Substitutions in a minibinder designed against bacterial ribosomal protein uL5

Target, large ribosomal subunit protein uL5: MNNLLKQYREKIAPALMANFEYKNKMAVPNLNKIVINVGVGQALKDKEFIEAVVKTLERITGQRPVKTLAKKAISNFKIREGQIIGVMVTLRGAMMWDFVEKLVKITLPRVRDFRGISPKSFDKKGSYSLGLKEYICFPEISQDEVERLHGLQVNVVTTARTEAEGRALLTELGFPFKTEENK

Starting binder, 91 residues: MTIEEIDDQLNELFEIFQKLKKKYEEEKDEDYLEAALAVATAYQNLVWALEYKVSKVDDEDSKKKLERAKERLIEINKLVLQLLHMYDENQ

A model of the two together, with the target as the first chain:
Amino acid sequence: MNNLLKQYREKIAPALMANFEYKNKMAVPNLNKIVINVGVGQALKDKEFIEAVVKTLERITGQRPVKTLAKKAISNFKIREGQIIGVMVTLRGAMMWDFVEKLVKITLPRVRDFRGISPKSFDKKGSYSLGLKEYICFPEISQDEVERLHGLQVNVVTTARTEAEGRALLTELGFPFKTEENK
Amino acid sequence: MTIEEIDDQLNELFEIFQKLKKKYEEEKDEDYLEAALAVATAYQNLVWALEYKVSKVDDEDSKKKLERAKERLIEINKLVLQLLHMYDENQ
Repeated sequence: MNNLLKQYREKIAPALMANFEYKNKMAVPNLNKIVINVGVGQALKDKEFIEAVVKTLERITGQRPVKTLAKKAISNFKIREGQIIGVMVTLRGAMMWDFVEKLVKITLPRVRDFRGISPKSFDKKGSYSLGLKEYICFPEISQDEVERLHGLQVNVVTTARTEAEGRALLTELGFPFKTEENK
Repeated sequence: MTIEEIDDQLNELFEIFQKLKKKYEEEKDEDYLEAALAVATAYQNLVWALEYKVSKVDDEDSKKKLERAKERLIEINKLVLQLLHMYDENQ
């Protein structure tokens, strides 16, 4: 069992239940899925770059990503049918917990000049989005891979019902949010 | 690319994102969701590029462009999450 998942079940969920006074355990906020996406718009014709993105995401997540294809031409948006517009992977269950543990305990602390992540990107339902520019912070990434990579967007979808619940969940999981004194 | 060229592309991407979001809300076609996510990431990359270029100048107009782009990025990120919630409701 993943250590962060064990901590969630044994310590974090009970703490959230007490803090928010939930009536039953099913109301306690939990992680639902992680959706990681890389847009490849500027490199649409660079097949080697797209394959490098696929390999990198698979190495980082342990799961094969999918290439996002435009099934229909959207000429007003400069998107043509069959064009690869991004690379995406959705993590659930064990893969999700392994990724989140790596993200909060290893990757985010390695970010250059790290001062915490912004709390501003919570939605009203307590899900969270962050961008990661520097892939080198993942332990699976070598120096020569970094030069070819664009940043990625990590979308943390939770079962929370409010921003406050989602923020409390992610804070308890170890997400290093900026504090008011850092403002 | 110049600061003005990056800003123009950011404005275009923001409009494209809003249109893709609306199309997904109306039609629930996964292609619009996936396109919106890709556009959101492209927007983020351009915000980083703009931030780099603006760091090299001492120009108030350029700083205002960067601040607007950052505010719009926060909005896009929240809207992506809303789209992901809508997708889950349709499953």

The site on the target spanned a sheet, which presented Val35, Asn37, Ser129, Gln153, Asn155 and Val157, and two flanking regions, Lys71 to Phe77 and Lys120 to Lys125. Helix 2 of the starting binder ran across the sheet from target Lys71 to Lys133. Helix 3 covered more of the sheet and the loop around target Asp123, while helix 1 touched target Phe77. All structures and effects on binding were computed predictions, plausible but never measured.

Design 1. The substitution p.Lys78Trp replaced a helix 3 lysine that rested against target Phe122. Its predicted effect on binding was a probable impairment, and the starting design was kept. The tryptophan hydrogen-bonded to the backbone of target Phe122 but packed against Asp123 instead. A flexible, positive side chain may have suited this loop, with its nearby aspartate, better than a rigid ring.

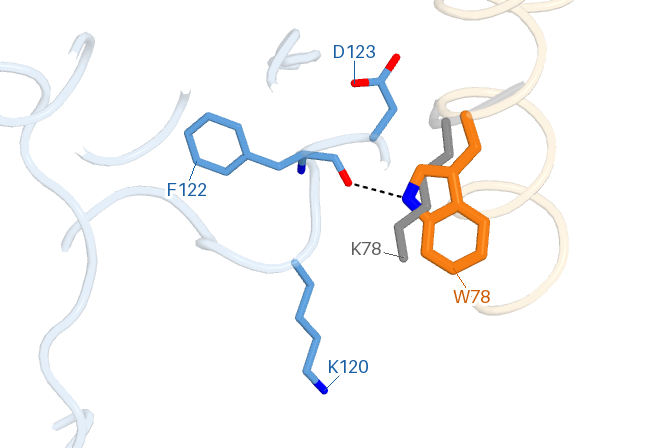
Binder substitution p.Lys78Trp, with the old side chain in gray, the new one in orange, and target Lys120, Phe122 and Asp123 in blue. These views use one predicted model apiece and draw its polar contacts as dashes; the text follows the consensus of the predictions, so the two can differ.

Design 2. In helix 3, p.Asn77Gln lengthened an amide side chain that lay against target Ser129 and hydrogen-bonded to Gln153. Per the model, it probably enhanced recognition of the target, and this became the best design so far. The glutamine kept the Ser129 contact and exchanged the Gln153 bond for packing and a hydrogen bond with target Ser121. Binder Gln44 also gained a hydrogen bond to the backbone of target Leu152. The extra methylene apparently let the amide reach the loop beside the sheet.

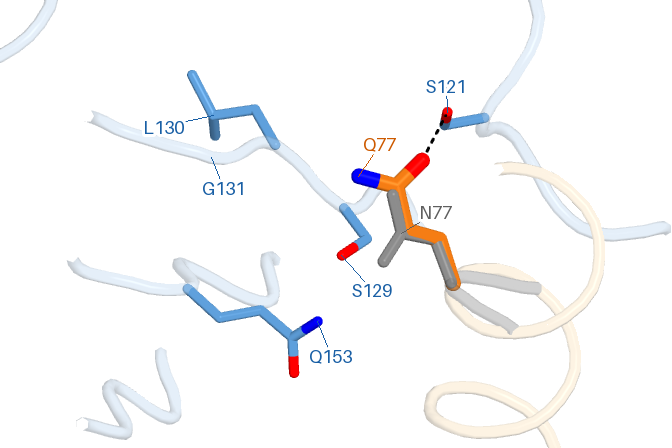
Binder p.Asn77Gln with target Ser121, Ser129 and Gln153.

Design 3. The pair p.Gln77Asn + p.Lys78Glu altered the glutamine that met target Ser121 and Ser129 and the lysine on target Phe122. Binding was expected to weaken greatly, and neither substitution was kept. Binder Asn77 retained only the Ser129 contact, Glu78 lay against target Asp123, and binder Gln44 lost its bond to the target backbone. The reversal presumably gave up the previous gain, and repulsion between neighboring carboxylates may have added to the cost.

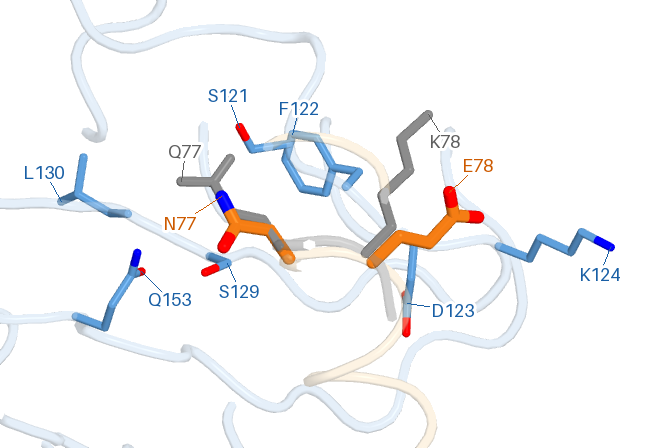
Binder p.Gln77Asn + p.Lys78Glu with target Ser121, Phe122, Asp123 and Ser129.

Design 4. The substitution p.His85Trp replaced a helix 3 histidine that hydrogen-bonded to target Asp123 and Ser127 and touched Lys125. Put simply, the binder was predicted to stick less tightly, so the histidine stayed. Tryptophan contacted target Lys125 and Val157 but made neither hydrogen bond, and the salt bridge from binder Glu89 to target Lys125 disappeared. Added nonpolar surface seemed a poor exchange for these polar interactions.

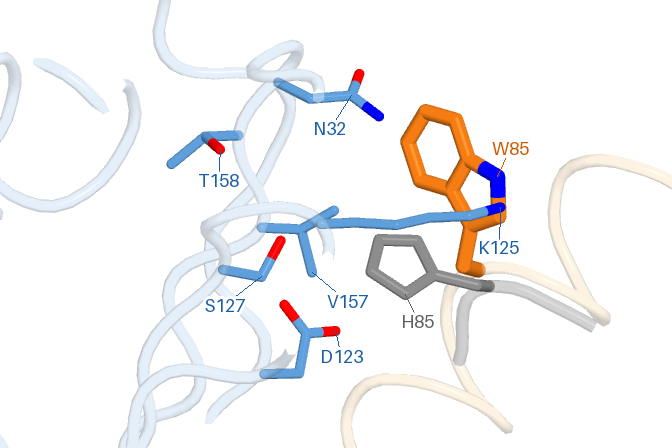
Binder p.His85Trp with target Asp123, Lys125, Ser127 and Val157.

Design 5. In helix 1, p.Ile16Asp put a charge where isoleucine had leaned on target Phe77. Between the best design so far and this variant, neither was the better predicted binder, and the substitution was not retained. Aspartate still lay against Phe77, suggesting that this contact depended little on a hydrophobic side chain.

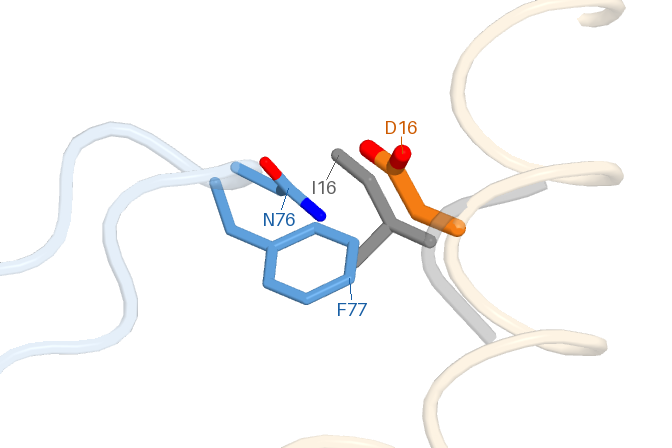
Binder p.Ile16Asp with target Asn76 and Phe77.

Design 6. Near the end of helix 3, p.Asp88Gly removed an aspartate that formed a salt bridge with target Lys33. The computed effect on binding was a probable impairment, and the aspartate was kept. Glycine scarcely reached Lys33. Loss of the polar contact was a likely cause, and the flexibility of glycine may also have loosened the helix end.

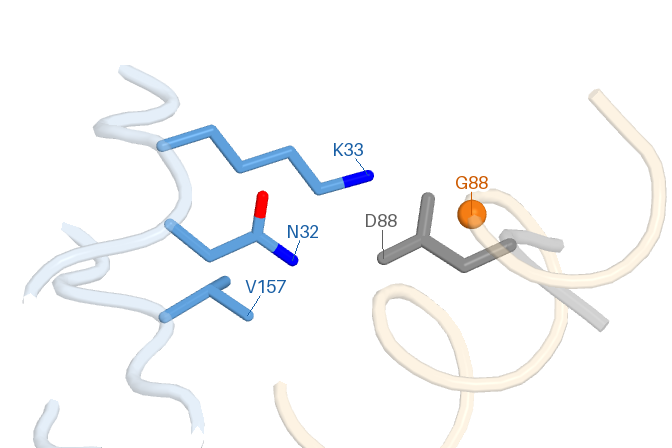
Binder p.Asp88Gly with target Asn32, Lys33 and Val157.

Design 7. The substitution p.Leu20Glu changed a helix 1 leucine that only grazed target Ile74. According to the model, recognition of the target probably remained intact, and the best design so far stood. Glutamate made equally little contact with Ile74, so there was presumably little to gain or lose.

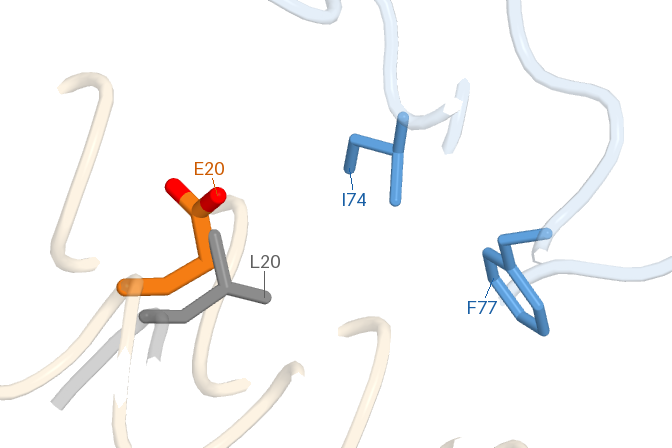
Binder p.Leu20Glu with target Ile74 and Phe77.

Design 8. In helix 3, p.Leu81Trp enlarged a leucine nestled among target Asp123, Ser127, Tyr128, Ser129 and Asn155. The expectation from the model was much weaker binding, and the leucine was retained. The variant could not be placed on the target with confidence, so its contacts were unknown. The indole was probably too large for so enclosed a position.

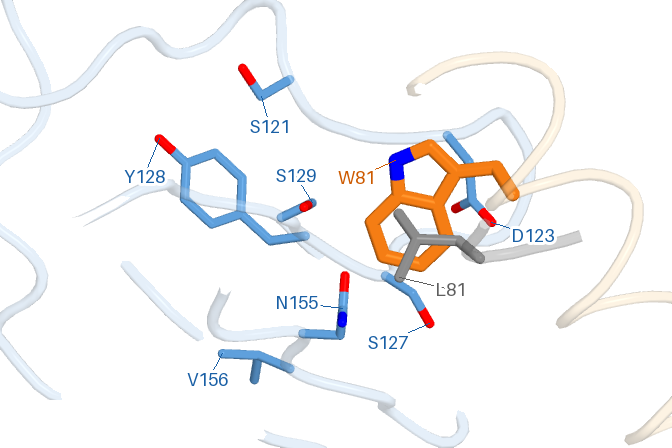
Binder p.Leu81Trp with target Asp123, Ser127, Tyr128, Ser129 and Asn155.

Design 9. This design combined p.Ala40Ser + p.Asn45His + p.Lys78Leu. In helix 2, Ala40 had brushed target Gln153, and Asn45 had hydrogen-bonded to target His150 and the Gly151 backbone; binder Lys78 had rested on target Phe122. In short, the modelled binder held the target less tightly, and the set was dropped. The serine gained a hydrogen bond to Gln153, while the histidine kept the Gly151 bond but merely packed against His150. The leucine shifted to target Ser121 and Asp123. Binder Gln77 stopped packing against Ser121, and binder Gln44 lost its bond to target Leu152. Leucine may have crowded its neighbor, but no single substitution could be blamed.

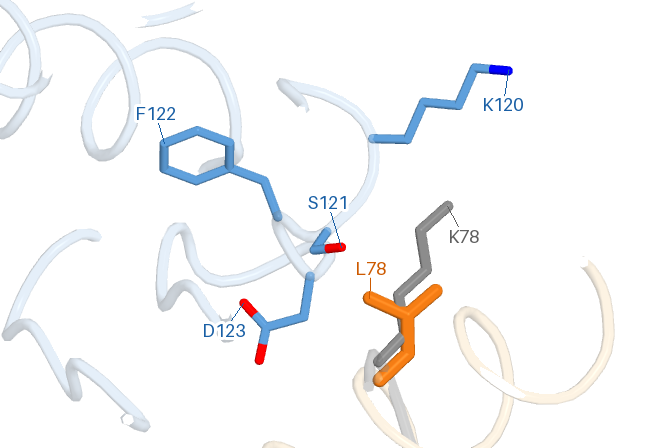
Binder p.Lys78Leu with target Ser121, Phe122 and Asp123.

Design 10. The substitution p.Lys19Tyr replaced a helix 1 lysine in marginal contact with target Asn76. Of the variant and the best design so far, the prediction preferred neither, and the tyrosine was not adopted. Its ring met target Phe77, but this peripheral aromatic contact apparently added little.

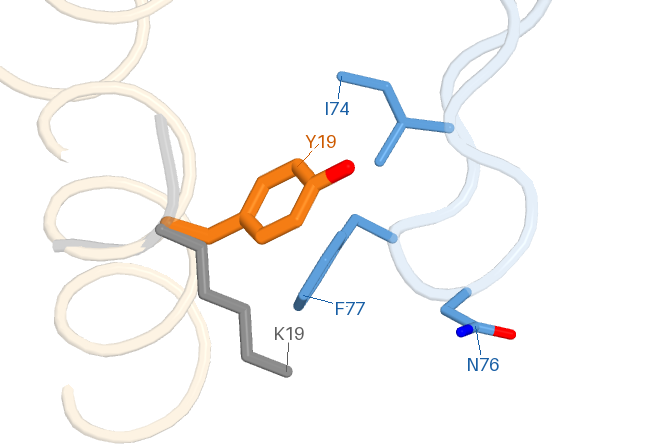
Binder p.Lys19Tyr with target Ile74, Asn76 and Phe77.

Design 11. The pair p.Leu20Phe + p.Ala42Met enlarged residues in helices 1 and 2 that had hardly reached target Ile74 and Gly39, respectively. The predicted effect on binding was a probable improvement, and both were carried forward. The phenylalanine lay against target Lys72, and the methionine extended to target Gly39, Gly41 and Phe77. Contacts along helix 1 also changed: binder Gln9 took over from Ile16 on target Phe77, and binder Glu12 hydrogen-bonded to target Ser75 and the Asn76 backbone. Filling the space over the target's glycines and engaging more of helix 1 plausibly helped, although the two substitutions were not tested separately.

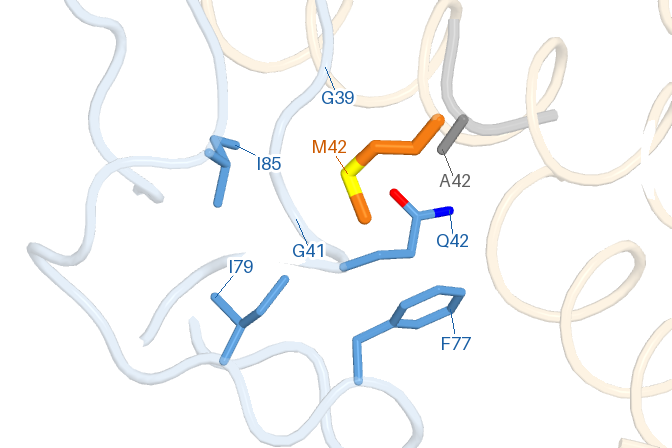
Binder p.Ala42Met with target Gly39, Gly41 and Phe77.

Design 12. The set p.Ala38Leu + p.Met42Val + p.Leu81Val changed a helix 2 alanine on target Thr68 and Ile85, the newly placed methionine, and the enclosed helix 3 leucine. Put plainly, the binder was predicted to stick less tightly, and none was kept. Binder Leu38 touched only Ile85, binder Val42 made no consistent target contact, and binder Val81 no longer reached target Ser129. Binder Glu12 lost its hydrogen bonds, and gains elsewhere, including a salt bridge from binder Glu34 to target Lys71, did not compensate. The short, branched valines may have left gaps, though the individual effects were unresolved.

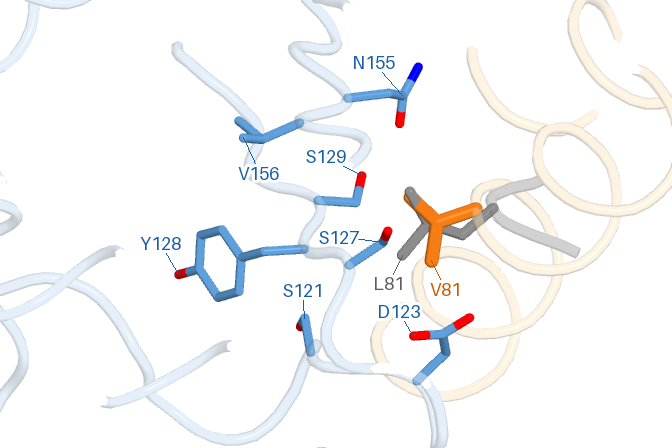
Binder p.Leu81Val with target Asp123, Ser127, Tyr128, Ser129 and Asn155.

Design 13. This design introduced p.Lys19Glu + p.Thr41Ala + p.Asn45Asp. Binder Lys19 now sat near the like charge of target Lys72. In helix 2, Thr41 hydrogen-bonded to target Asn37 and touched Val38 and Gly39, while binder Asn45 bonded to the backbone of target Gly151. Per the model, the set probably enhanced recognition, and it became the best design so far. The glutamate formed a salt bridge with Lys72, the alanine fitted against Asn37 and Val38, and the aspartate kept the Gly151 bond. Binder Gln9 gained a bond to the backbone of target Asn76, whereas binder Asp31 lost its salt bridge with target Lys71. Turning repulsion into attraction was a plausible explanation, but the gain belonged to the set as a whole.

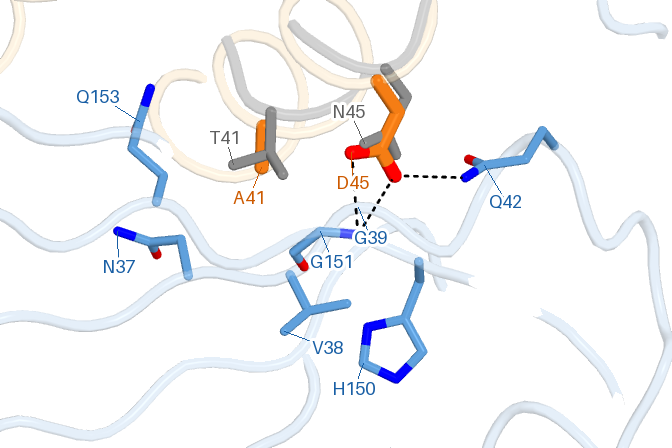
Binder p.Thr41Ala + p.Asn45Asp with target Asn37, Val38, Gly39, His150 and Gly151.

Design 14. The pair p.Tyr32Ala + p.Asp88Thr replaced a helix 2 tyrosine on target Lys71 and the aspartate that hydrogen-bonded to target Asn32 and paired with Lys33. Neither this variant nor the best design so far was the better computed binder, and the pair was set aside. Alanine largely lost contact with Lys71, while threonine hydrogen-bonded to Lys33. Taken with the glycine result, this suggested that a neutral polar side chain could serve at binder position 88.

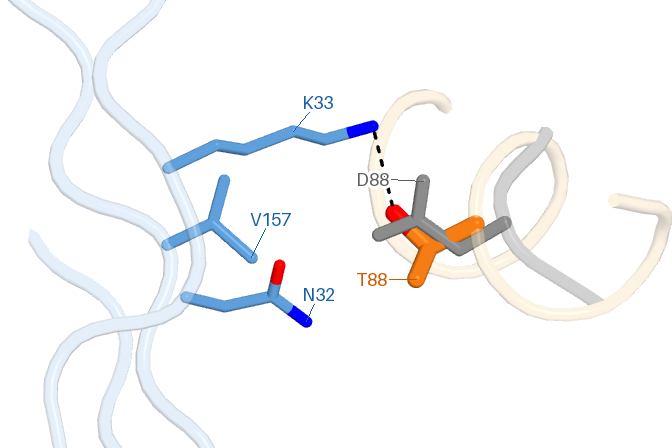
Binder p.Asp88Thr with target Asn32, Lys33 and Val157.

Design 15. The substitutions were p.Gln9Met + p.Phe20Asn + p.Trp48Phe. The glutamine had engaged target Phe77 and the Asn76 backbone, the phenylalanine target Lys71 and Lys72, and the helix 2 tryptophan target Gly131, Leu132, Lys133 and Gly151. The predicted effect on binding was a probable wash, and none was retained. Methionine lay against Asn76 and Phe77, asparagine only skimmed Lys71, and binder Phe48 kept the tryptophan's partners except Gly151. A smaller aromatic ring thus seemed adequate, although new packing by binder Leu13 and Gln44 may have offset small losses.

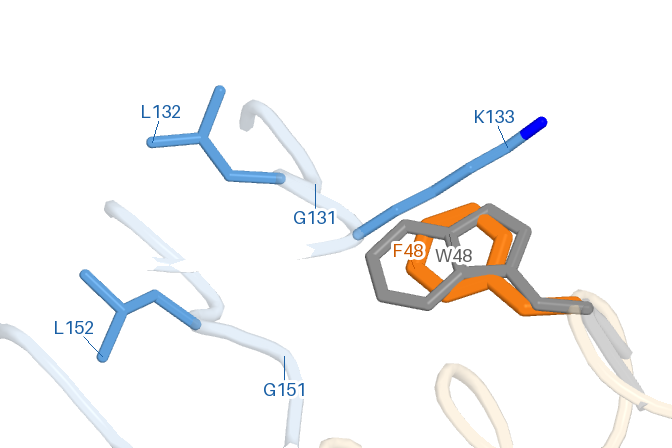
Binder p.Trp48Phe with target Gly131, Leu132, Lys133 and Gly151.

Design 16. The pair p.Phe20Glu + p.Val39Trp changed the phenylalanine on target Lys71 and Lys72 and a helix 2 valine just within reach of target Ile74 and Ile85. In the model, recognition probably stayed as it was, and the pair was not carried forward. Glutamate made little contact, while tryptophan settled against target Ile74, Ile79 and Ile85. Binder Asp31 regained its salt bridge, but binder Gln9 and Glu12 lost hydrogen bonds to the target backbone. Gains and losses may have cancelled.

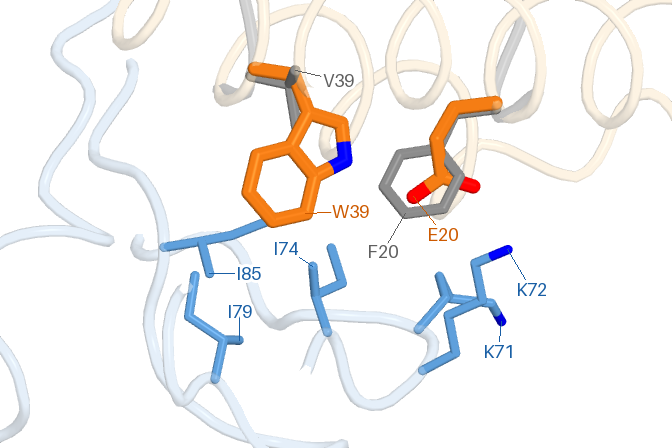
Binder p.Phe20Glu + p.Val39Trp with target Lys71, Lys72, Ile74, Ile79 and Ile85.

Design 17. In helix 3, p.Leu84Pro replaced a leucine that covered target Val35, Asn155 and Val157. Binding was expected to weaken, and the leucine stayed. Proline reached only Val157, and binder Lys78 moved from target Phe122 to Ser121. Proline covered less of the sheet and, lacking a backbone amide hydrogen, probably disturbed the helix as well.

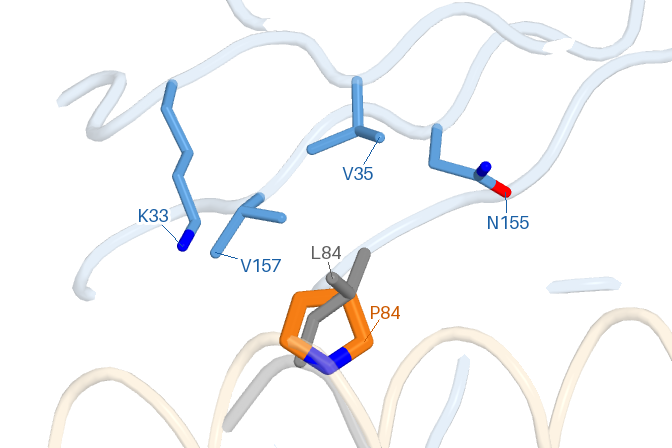
Binder p.Leu84Pro with target Val35, Asn155 and Val157.

The best design overall was design 13, which carried p.Lys19Glu + p.Leu20Phe + p.Thr41Ala + p.Ala42Met + p.Asn45Asp + p.Asn77Gln. It was predicted to bind far better than the starting design, and its interface was modelled with confidence.

Final sequence: MTIEEIDDQLNELFEIFQEFKKKYEEEKDEDYLEAALAVAAMYQDLVWALEYKVSKVDDEDSKKKLERAKERLIEIQKLVLQLLHMYDENQ

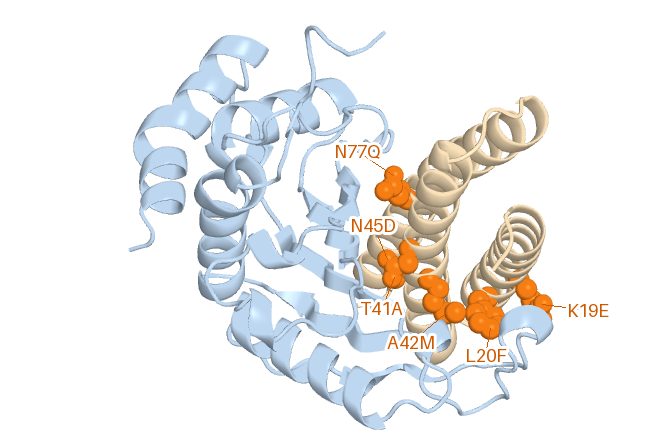
The final complex, with the target in pale blue, the binder in pale orange, and side chains that differ from the start as orange spheres.

Against this target, the predictions favored a closely fitted helix 3. Binder Leu81 and Leu84 supplied medium-sized aliphatic side chains against the sheet, with polar residues around them. These were Gln77 reaching target Ser121, Lys78 on target Phe122, His85 bonded to target Asp123 and Ser127, and an aspartate or threonine at position 88 for target Lys33.

On helices 1 and 2, where the gains came from combined substitutions, the predictions favored a long, flexible hydrophobic residue at position 42 against target Gly39, Gly41 and Phe77, and an acidic residue at 19 facing target Lys72, accompanied by binder Ala41 and Asp45. Either tryptophan or phenylalanine served at binder position 48, and positions 9, 16, 20 and 32 appeared tolerant in the settings tried. The predictions disfavored tryptophan at 78, 85 and especially 81, proline at 84 and glycine at 88. They also disfavored combinations that put glutamate or leucine at 78, or that shortened positions 42 and 81 to valine.